The starting design is a 125-residue nanobody (VHH) modelled against an acyl carrier protein from Streptomyces. All structures are predictions, and effects on binding are computed from their interfaces, not measured.

Target: MNTDAVTARVLDFIRTEFLWSDEDRAIDAATPLLEWGIIDSLRIALLQAFILNEWDVSVPTARIDAKNFKNAASIAAMICELEQETVR

Starting design: DVQLVESGGGSVQAGGSLRLSCAASGKDLGSYAMGWFRQAPGKEREGVAAGSWTSTDTYYADSVKGRFTVSLDNAENTVYLQMNSLKPEDTALYYCAAAPKGIGLELFFSFVLYWGQGTQVTVSS

This is the structural model for those sequences.
Amino acid sequence: MNTDAVTARVLDFIRTEFLWSDEDRAIDAATPLLEWGIIDSLRIALLQAFILNEWDVSVPTARIDAKNFKNAASIAAMICELEQETVR
Amino acid sequence: DVQLVESGGGSVQAGGSLRLSCAASGKDLGSYAMGWFRQAPGKEREGVAAGSWTSTDTYYADSVKGRFTVSLDNAENTVYLQMNSLKPEDTALYYCAAAPKGIGLELFFSFVLYWGQGTQVTVSS
């Protein structure tokens, strides 16, 4: 699994589903999603559904924290780690 | 960056009261959900209480319900923890914490962005 490709896909989802203006969509992999209010409790749940549909990865409750959801790069790293752990 | 500074800790006999304060520098606390953790010697850090400016929503650990009250003062940029009917098991280092405003209080303790240094509370029997 390519972390850069996962990061790009996560960014695209956030831009498309959570951000509606062109200025808002100028985020990058390091944009602080939690601190800027781009994601909240509802949007974290939407991200979990997206991750399951896209990569067949279920995010454990223990991973739902500020460290893993800080930015798109952190989310992507979490996805890649979890995919390794859930090898089928 | 947010810097959080706790104060108001000290020693008190069982049944007594203390009021902890947490002041912020650099940022308005009203932009965050605010709460308190504690850690007793040899124990894991545990969540105590959390609150939000925008609602009456509060969270309290079962061990402190009815005895502790969290409150927020926008004018002073300060959050408080009023601790009544203190017990020896309340002895711990108490930390102030800030989490993103949009995170529900049920997730507060997993989404802490900033921590204070802690203030000691000691309750003697």
């Amino acid at each position: 699994m390519n972390t850069d490709a996962v990061t790009a896909r996560v960014l695209d989802f956030i831009r498309t589903e959570f951000l509606w203006s062109d200025e808002d969509r100028a985020i990058d992999a390091a944009t602080p999603l939690l601190e800027w209010g781009i994601i909240d409790s509802l949007r974290i749940a939407l991200l979990q559904a997206f991750i399951l549909n896209e990569w067949d990865v279920s995010v454990p409750t223990a991973r739902i924290d500020a460290k893993n959801f800080k930015n798109a790069a952190s989310i992507a790293a979490m996805i890649c780690e979890l995919e390794q752990e859930t090898v089928r | 960056d947010v810097q959080l500074v706790e104060s108001g800790g000290g020693s008190v006999q069982a049944g007594g009261s203390l009021r902890l304060s947490c002041a912020a520098s650099g940022k308005d606390l009203g932009s965050y959900a605010m709460g308190w953790f504690r850690q007793a010697p040899g124990k894991e850090r545990e969540g105590v209480a959390a609150g939000s400016w925008t609602s009456t929503d509060t969270y309290y650990a079962d061990s402190v319900k009815g005895r502790f009250t969290v409150s927020l003062d926008n004018a002073e940029n300060t959050v408080y923890l009023q601790m009544n009917s203190l017990k020896p098991e309340d002895t711990a280092l108490y930390y102030c914490a800030a989490a993103p405003k949009g995170i529900g209080l049920e997730l507060f303790f997993s989404f802490v962005l900033y921590w204070g240094q802690g203030t000691q509370v000691t309750v003697s029997s």

Residues are numbered sequentially along each chain, without an antibody numbering scheme. The binder sits on the target mainly through its CDR3 loop. Binder F111 lies against a largely nonpolar patch of target L34, I44, I64, D65 and A66, while binder P100, I103 and S110 rest on target L34, D40 and D65, respectively. Backbone hydrogen bonds link binder G102 and G104 to target S41, and binder S110 to target A66. Target E35 forms a hydrogen bond with binder Y114 and a salt bridge with K27 of CDR1.

Each mutant is made from and compared with the parent, the best design so far.

## S110I

Binder S110, which lies against target D65 and shares a backbone hydrogen bond with A66, becomes isoleucine. Predicted affinity is much lower. The mutant cannot be placed reliably on the target, so its contacts are unknown, but a bulky β-branched side chain may fit poorly where the two backbones meet.

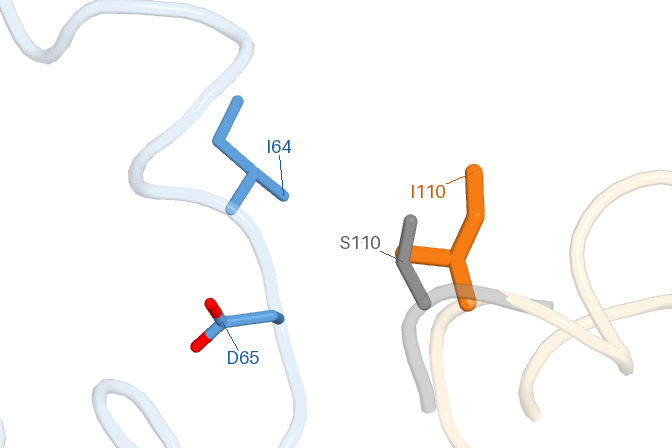
S110I is shown near target I64 and D65, with the old side chain in gray, the new one in orange and target residues in blue. In every panel, a dashed line is a polar contact in that particular model; the text follows the consensus of the predictions, so the two can differ.

## I103R and V112S

Arginine replaces binder I103, which rests on target D40, and serine replaces V112, which grazes target A66. The result is a large predicted loss, with no dependable binding geometry. Arginine might seem a good partner for aspartate, but the nonpolar shape of isoleucine may matter more. The effects of the two mutations cannot be separated.

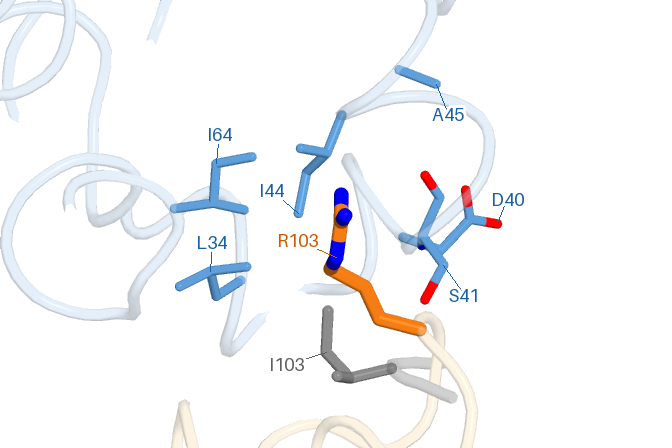
I103R is overlaid on the parent's pose among target L34, D40, S41, I44, A45 and I64.

## Y114V

This mutation puts valine in place of binder Y114, a hydrogen-bond partner of target E35. Predicted affinity is lower, and the mutant's placement is uncertain. Valine has neither the reach nor the hydroxyl to engage the carboxylate, which probably accounts for the loss.

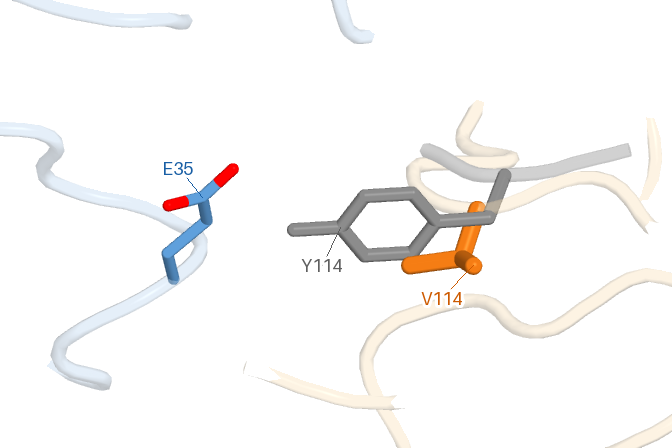
Y114V appears beside target E35.

## S110I and F111M

S110I, next to target D65 and A66, is paired with methionine at binder F111, whose ring covers the patch around target L34, I44 and I64. The pair is predicted to be severely damaging, and no convincing complex emerges. Methionine does not rescue S110I, but its own cost is unclear because S110I alone also gives a large predicted loss.

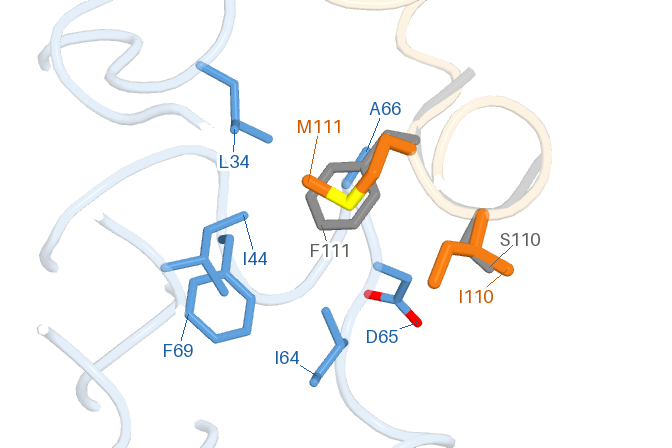
F111M and S110I are drawn with target L34, I44, I64, D65, A66 and F69.

## I103S

Binder I103, in contact with target D40, is changed to serine on its own. Predicted affinity falls sharply. Although the new contacts cannot be read with confidence, the result suggests that isoleucine supplies packing or loop support that a small polar residue cannot, even beside an acidic group.

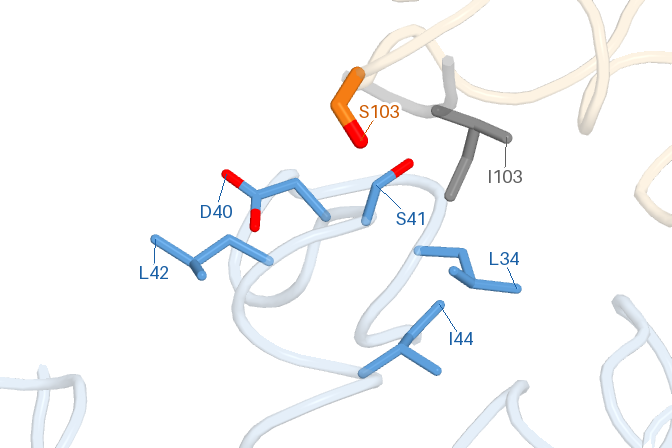
I103S is superimposed on the parent's pose with target L34, D40, S41, L42 and I44.

## G104R

Arginine replaces binder G104, whose backbone hydrogen-bonds to target S41. The mutation is predicted to be tolerated, with essentially no change, and is not carried forward. R104 keeps the hydrogen bond and also leans against S41. The position appears to have room for a side chain, while its useful interaction comes from the backbone.

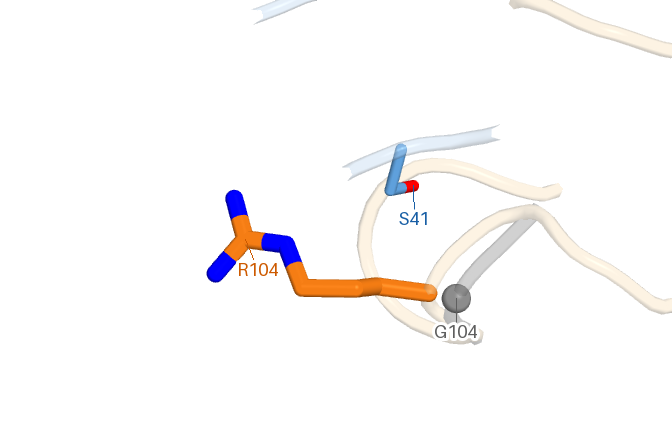
G104R is shown next to target S41.

## Y32S and F111N

Binder Y32, a CDR1 residue in marginal contact with target E35, becomes serine, and F111, on the nonpolar patch, becomes asparagine. A large predicted loss follows, and the model settles on no clear arrangement. Exchanging the phenyl ring for a small amide is the likelier cause, although neither mutation is tested alone.

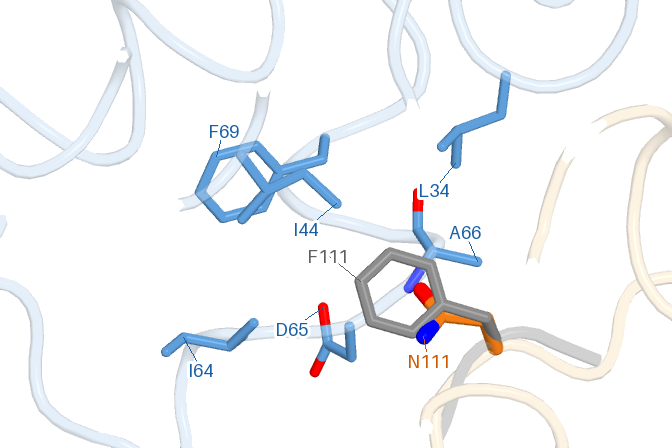
F111N is laid onto the parent's pose beside target L34, I44, I64, D65, A66 and F69.

## G104D and F111D

Aspartate replaces both binder G104, the backbone partner of target S41, and F111 on the nonpolar patch. Predicted affinity is far lower, with no trustworthy complex to inspect. Loss of the ring could be responsible, as could added negative charge facing a site that already carries E35, D40 and D65.

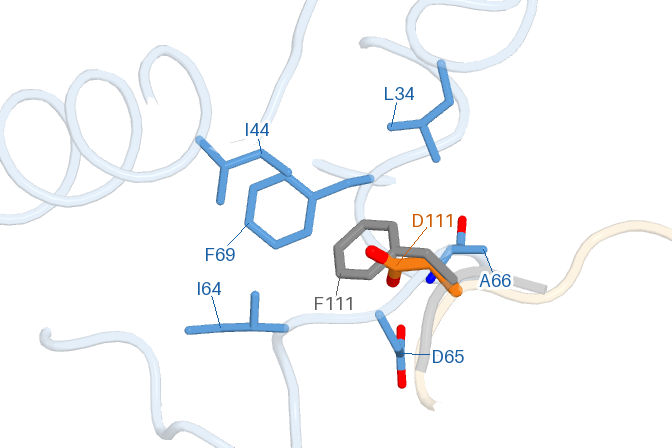
F111D, placed in the parent's pose, is shown with target L34, I44, I64, D65, A66 and F69.

## I103V and Y114P

Binder I103, against target D40, is shortened to valine, and Y114, hydrogen-bonded to target E35, becomes proline. Together they are predicted to be highly damaging, and the binding mode is unresolved. Proline removes the hydroxyl and may distort the base of CDR3, so the effect of the milder I103V remains open.

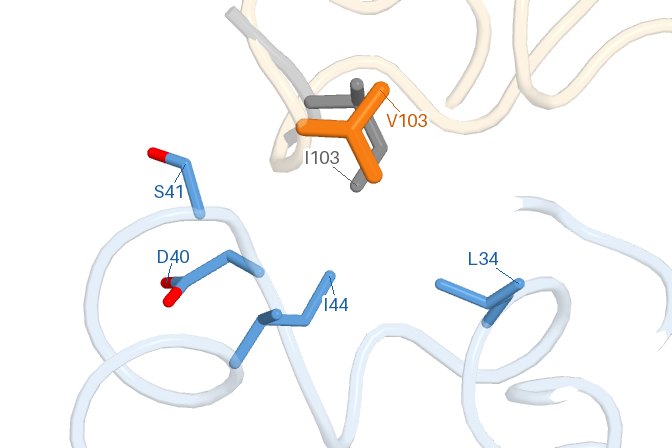
I103V is drawn with target L34, D40, S41 and I44.

## F111Y

This mutation adds a hydroxyl to binder F111, the ring that meets target L34, I44, I64, D65 and A66. The predicted loss is large. No reliable geometry shows why, but the patch may lack either the space or a polar partner for the hydroxyl. An aromatic ring alone does not appear to suffice.

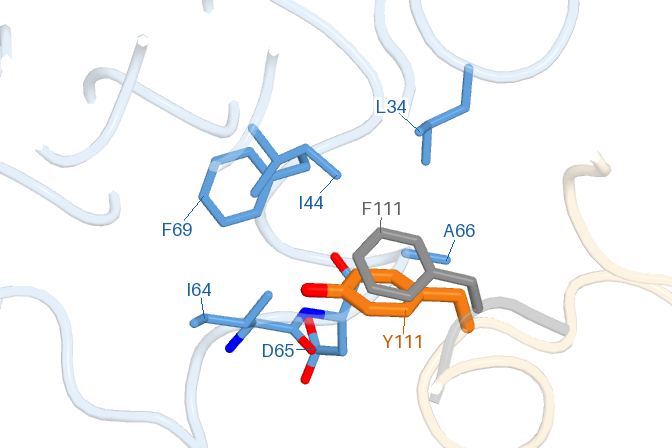
F111Y is overlaid on the parent's pose among target L34, I44, I64, D65, A66 and F69.

## I103L and S110W

Leucine replaces binder I103 beside target D40, and tryptophan replaces S110 beside target D65 and A66. This mutant has much lower predicted affinity and no well-defined position on the target. Crowding by tryptophan would agree with the S110I result, though altered branching at 103 may also contribute.

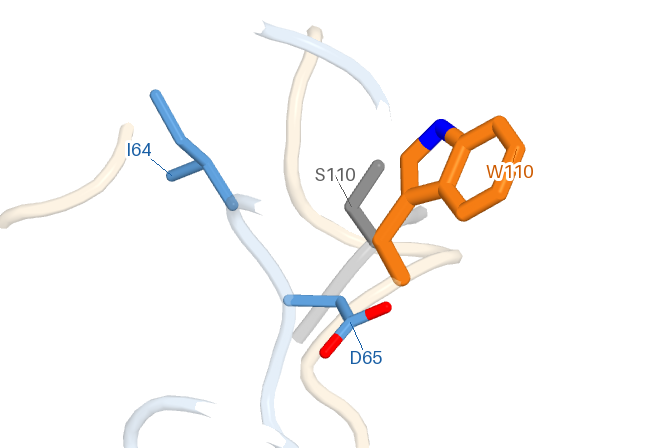
S110W appears with target I64 and D65.

## P100I

Binder P100, which rests on target L34, becomes isoleucine. The change is predicted to be strongly damaging and leaves the contacts uncertain. Since both residues are nonpolar, proline's value probably lies in its compact ring or its restraint of the CDR3 backbone.

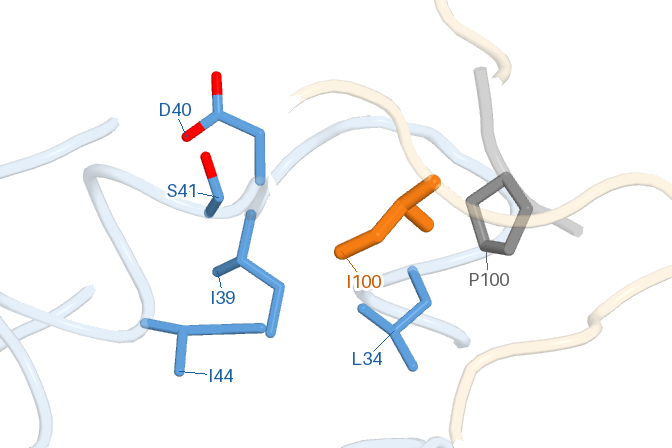
P100I is shown among target L34, I39, D40, S41 and I44.

## Y32R

Arginine replaces binder Y32, which only brushes target E35. Predicted affinity is higher, and this mutant replaces the starting design as the parent. R32 makes no consistent contact with the target, so direct interactions do not explain the gain. Longer-range attraction to the acidic surface is one possibility.

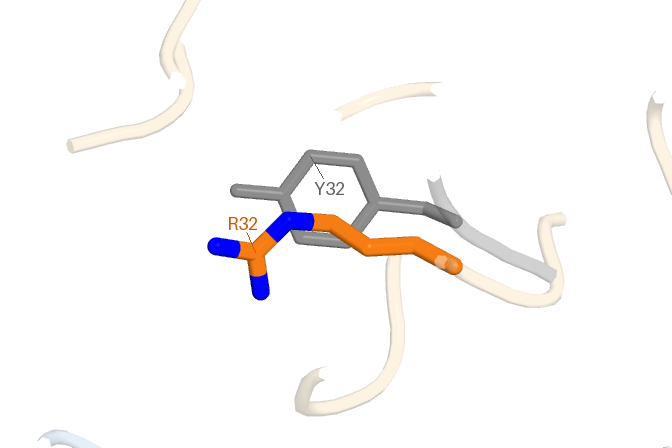
Y32R is shown with the previous binder laid onto the new pose and no target residue near enough to draw.

## L113K

In the parent, binder L113 lies against target E35, and here it becomes lysine. The outcome is a large predicted loss. The complex is too uncertain to show whether a salt bridge forms. Leucine may provide packing or loop support that a complementary charge cannot replace.

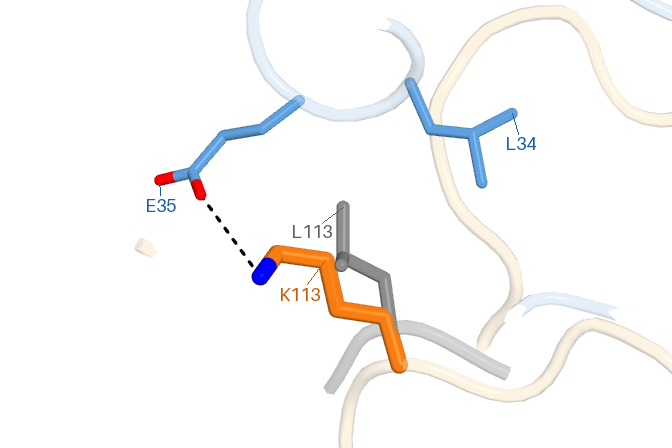
L113K is drawn beside target L34 and E35.

## K101P

Proline replaces binder K101, which makes only glancing contact with target W36, G37, I39 and D40. The mutation is predicted to be advantageous and joins Y32R in the parent. P101 sits against target E35, which also gains a salt bridge from binder R32 and recovers the hydrogen bond from Y114. Binder D1 comes close to E35 as well, a potentially repulsive pairing. Proline may stiffen the loop in a shape whose favorable contacts outweigh that repulsion.

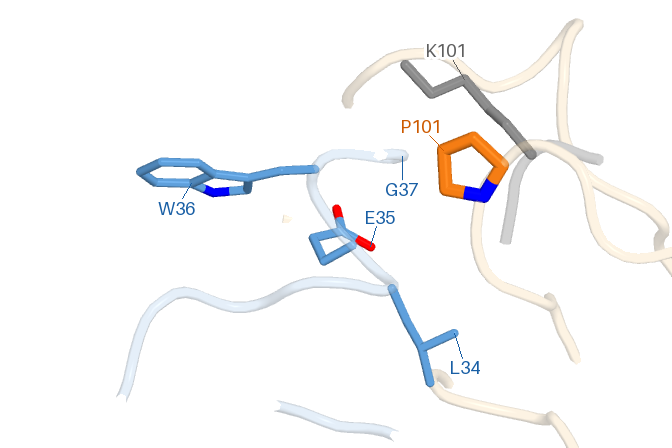
K101P appears with target L34, E35, W36 and G37.

## G102H and S110P

Binder G102, bonded backbone to backbone with target S41, becomes histidine, and S110, beside target D65 and A66, becomes proline. The pair gives a predicted gain, and both are carried forward. H102 loses the hydrogen bond and only skims target D40 and S41. P110 retains the D65 contact and the backbone bond to A66, and binder D1 no longer approaches target E35. Proline can still accept a hydrogen bond through its carbonyl and may hold that group in position, but neither mutation can be credited separately.

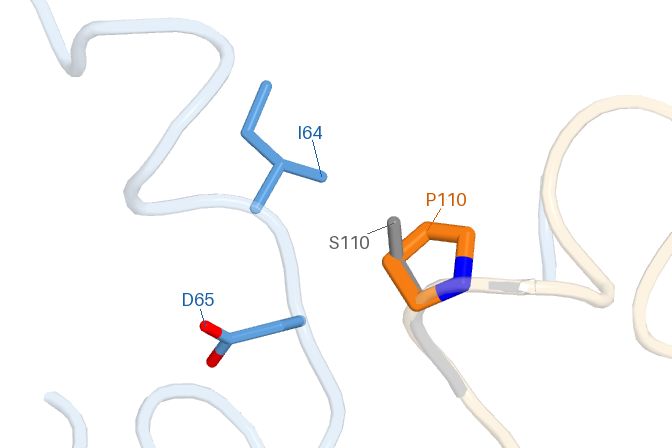
S110P is shown beside target I64 and D65.

## P110I

Isoleucine replaces binder P110, which touches target D65 and hydrogen-bonds to the A66 backbone. Predicted affinity drops steeply, no credible placement is found, and the parent is retained. Isoleucine fares poorly against both serine and proline here, suggesting a need for a compact residue more than for any particular polarity.

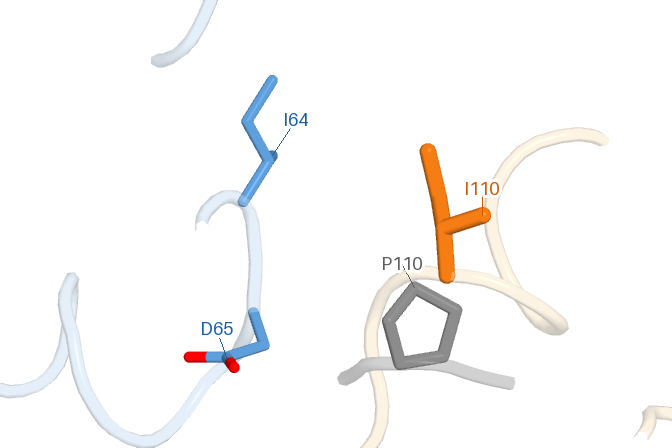
P110I is drawn with target I64 and D65.

## The final design

The best design overall carries Y32R, K101P, G102H and S110P. Its predicted affinity is far higher than that of the starting design, and its interface is modelled with confidence.

Final design: DVQLVESGGGSVQAGGSLRLSCAASGKDLGSRAMGWFRQAPGKEREGVAAGSWTSTDTYYADSVKGRFTVSLDNAENTVYLQMNSLKPEDTALYYCAAAPPHIGLELFFPFVLYWGQGTQVTVSS

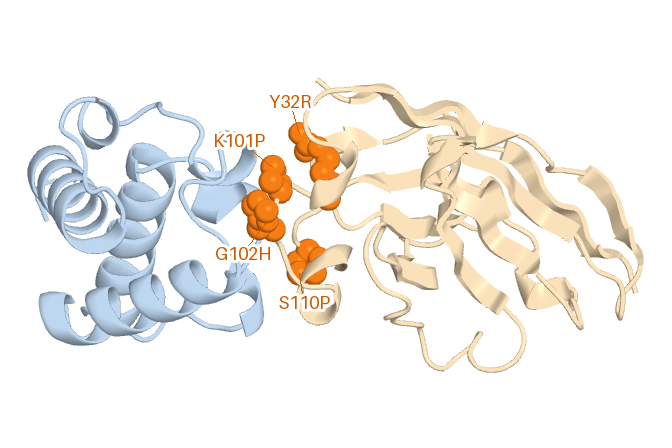
The whole final complex shows the target in pale blue, the binder in pale orange and the side chains that differ from the start as orange spheres.

## What the predictions favor

The predictions favor phenylalanine at binder position 111, where it meets target L34, I44, I64, D65, A66 and, in the final complex, F69. Every mutant that replaces it has much lower predicted affinity, although only tyrosine is tested alone. Beside it, position 110 suits a compact residue, proline or serine, that preserves the backbone bond to target A66.

Earlier in CDR3, the models favor prolines at 100 and 101 against target L34 and E35, and isoleucine at 103 against target D40. Target S41 is held by the backbone of binder G104, where arginine is also tolerated, and by contact with binder L107. The hydrogen bond from binder position 102 appears dispensable, at least alongside S110P.

Around target E35, the preferred binder residues are arginine at 32 for a salt bridge, tyrosine at 114 for a hydrogen bond and packing, and leucine at 113. Although the site is acidic, the predictions argue against trading nonpolar contact residues for positive or small polar ones. They also disfavor bulk at 110, added polarity at 111 and replacement of the proline at 100 with isoleucine.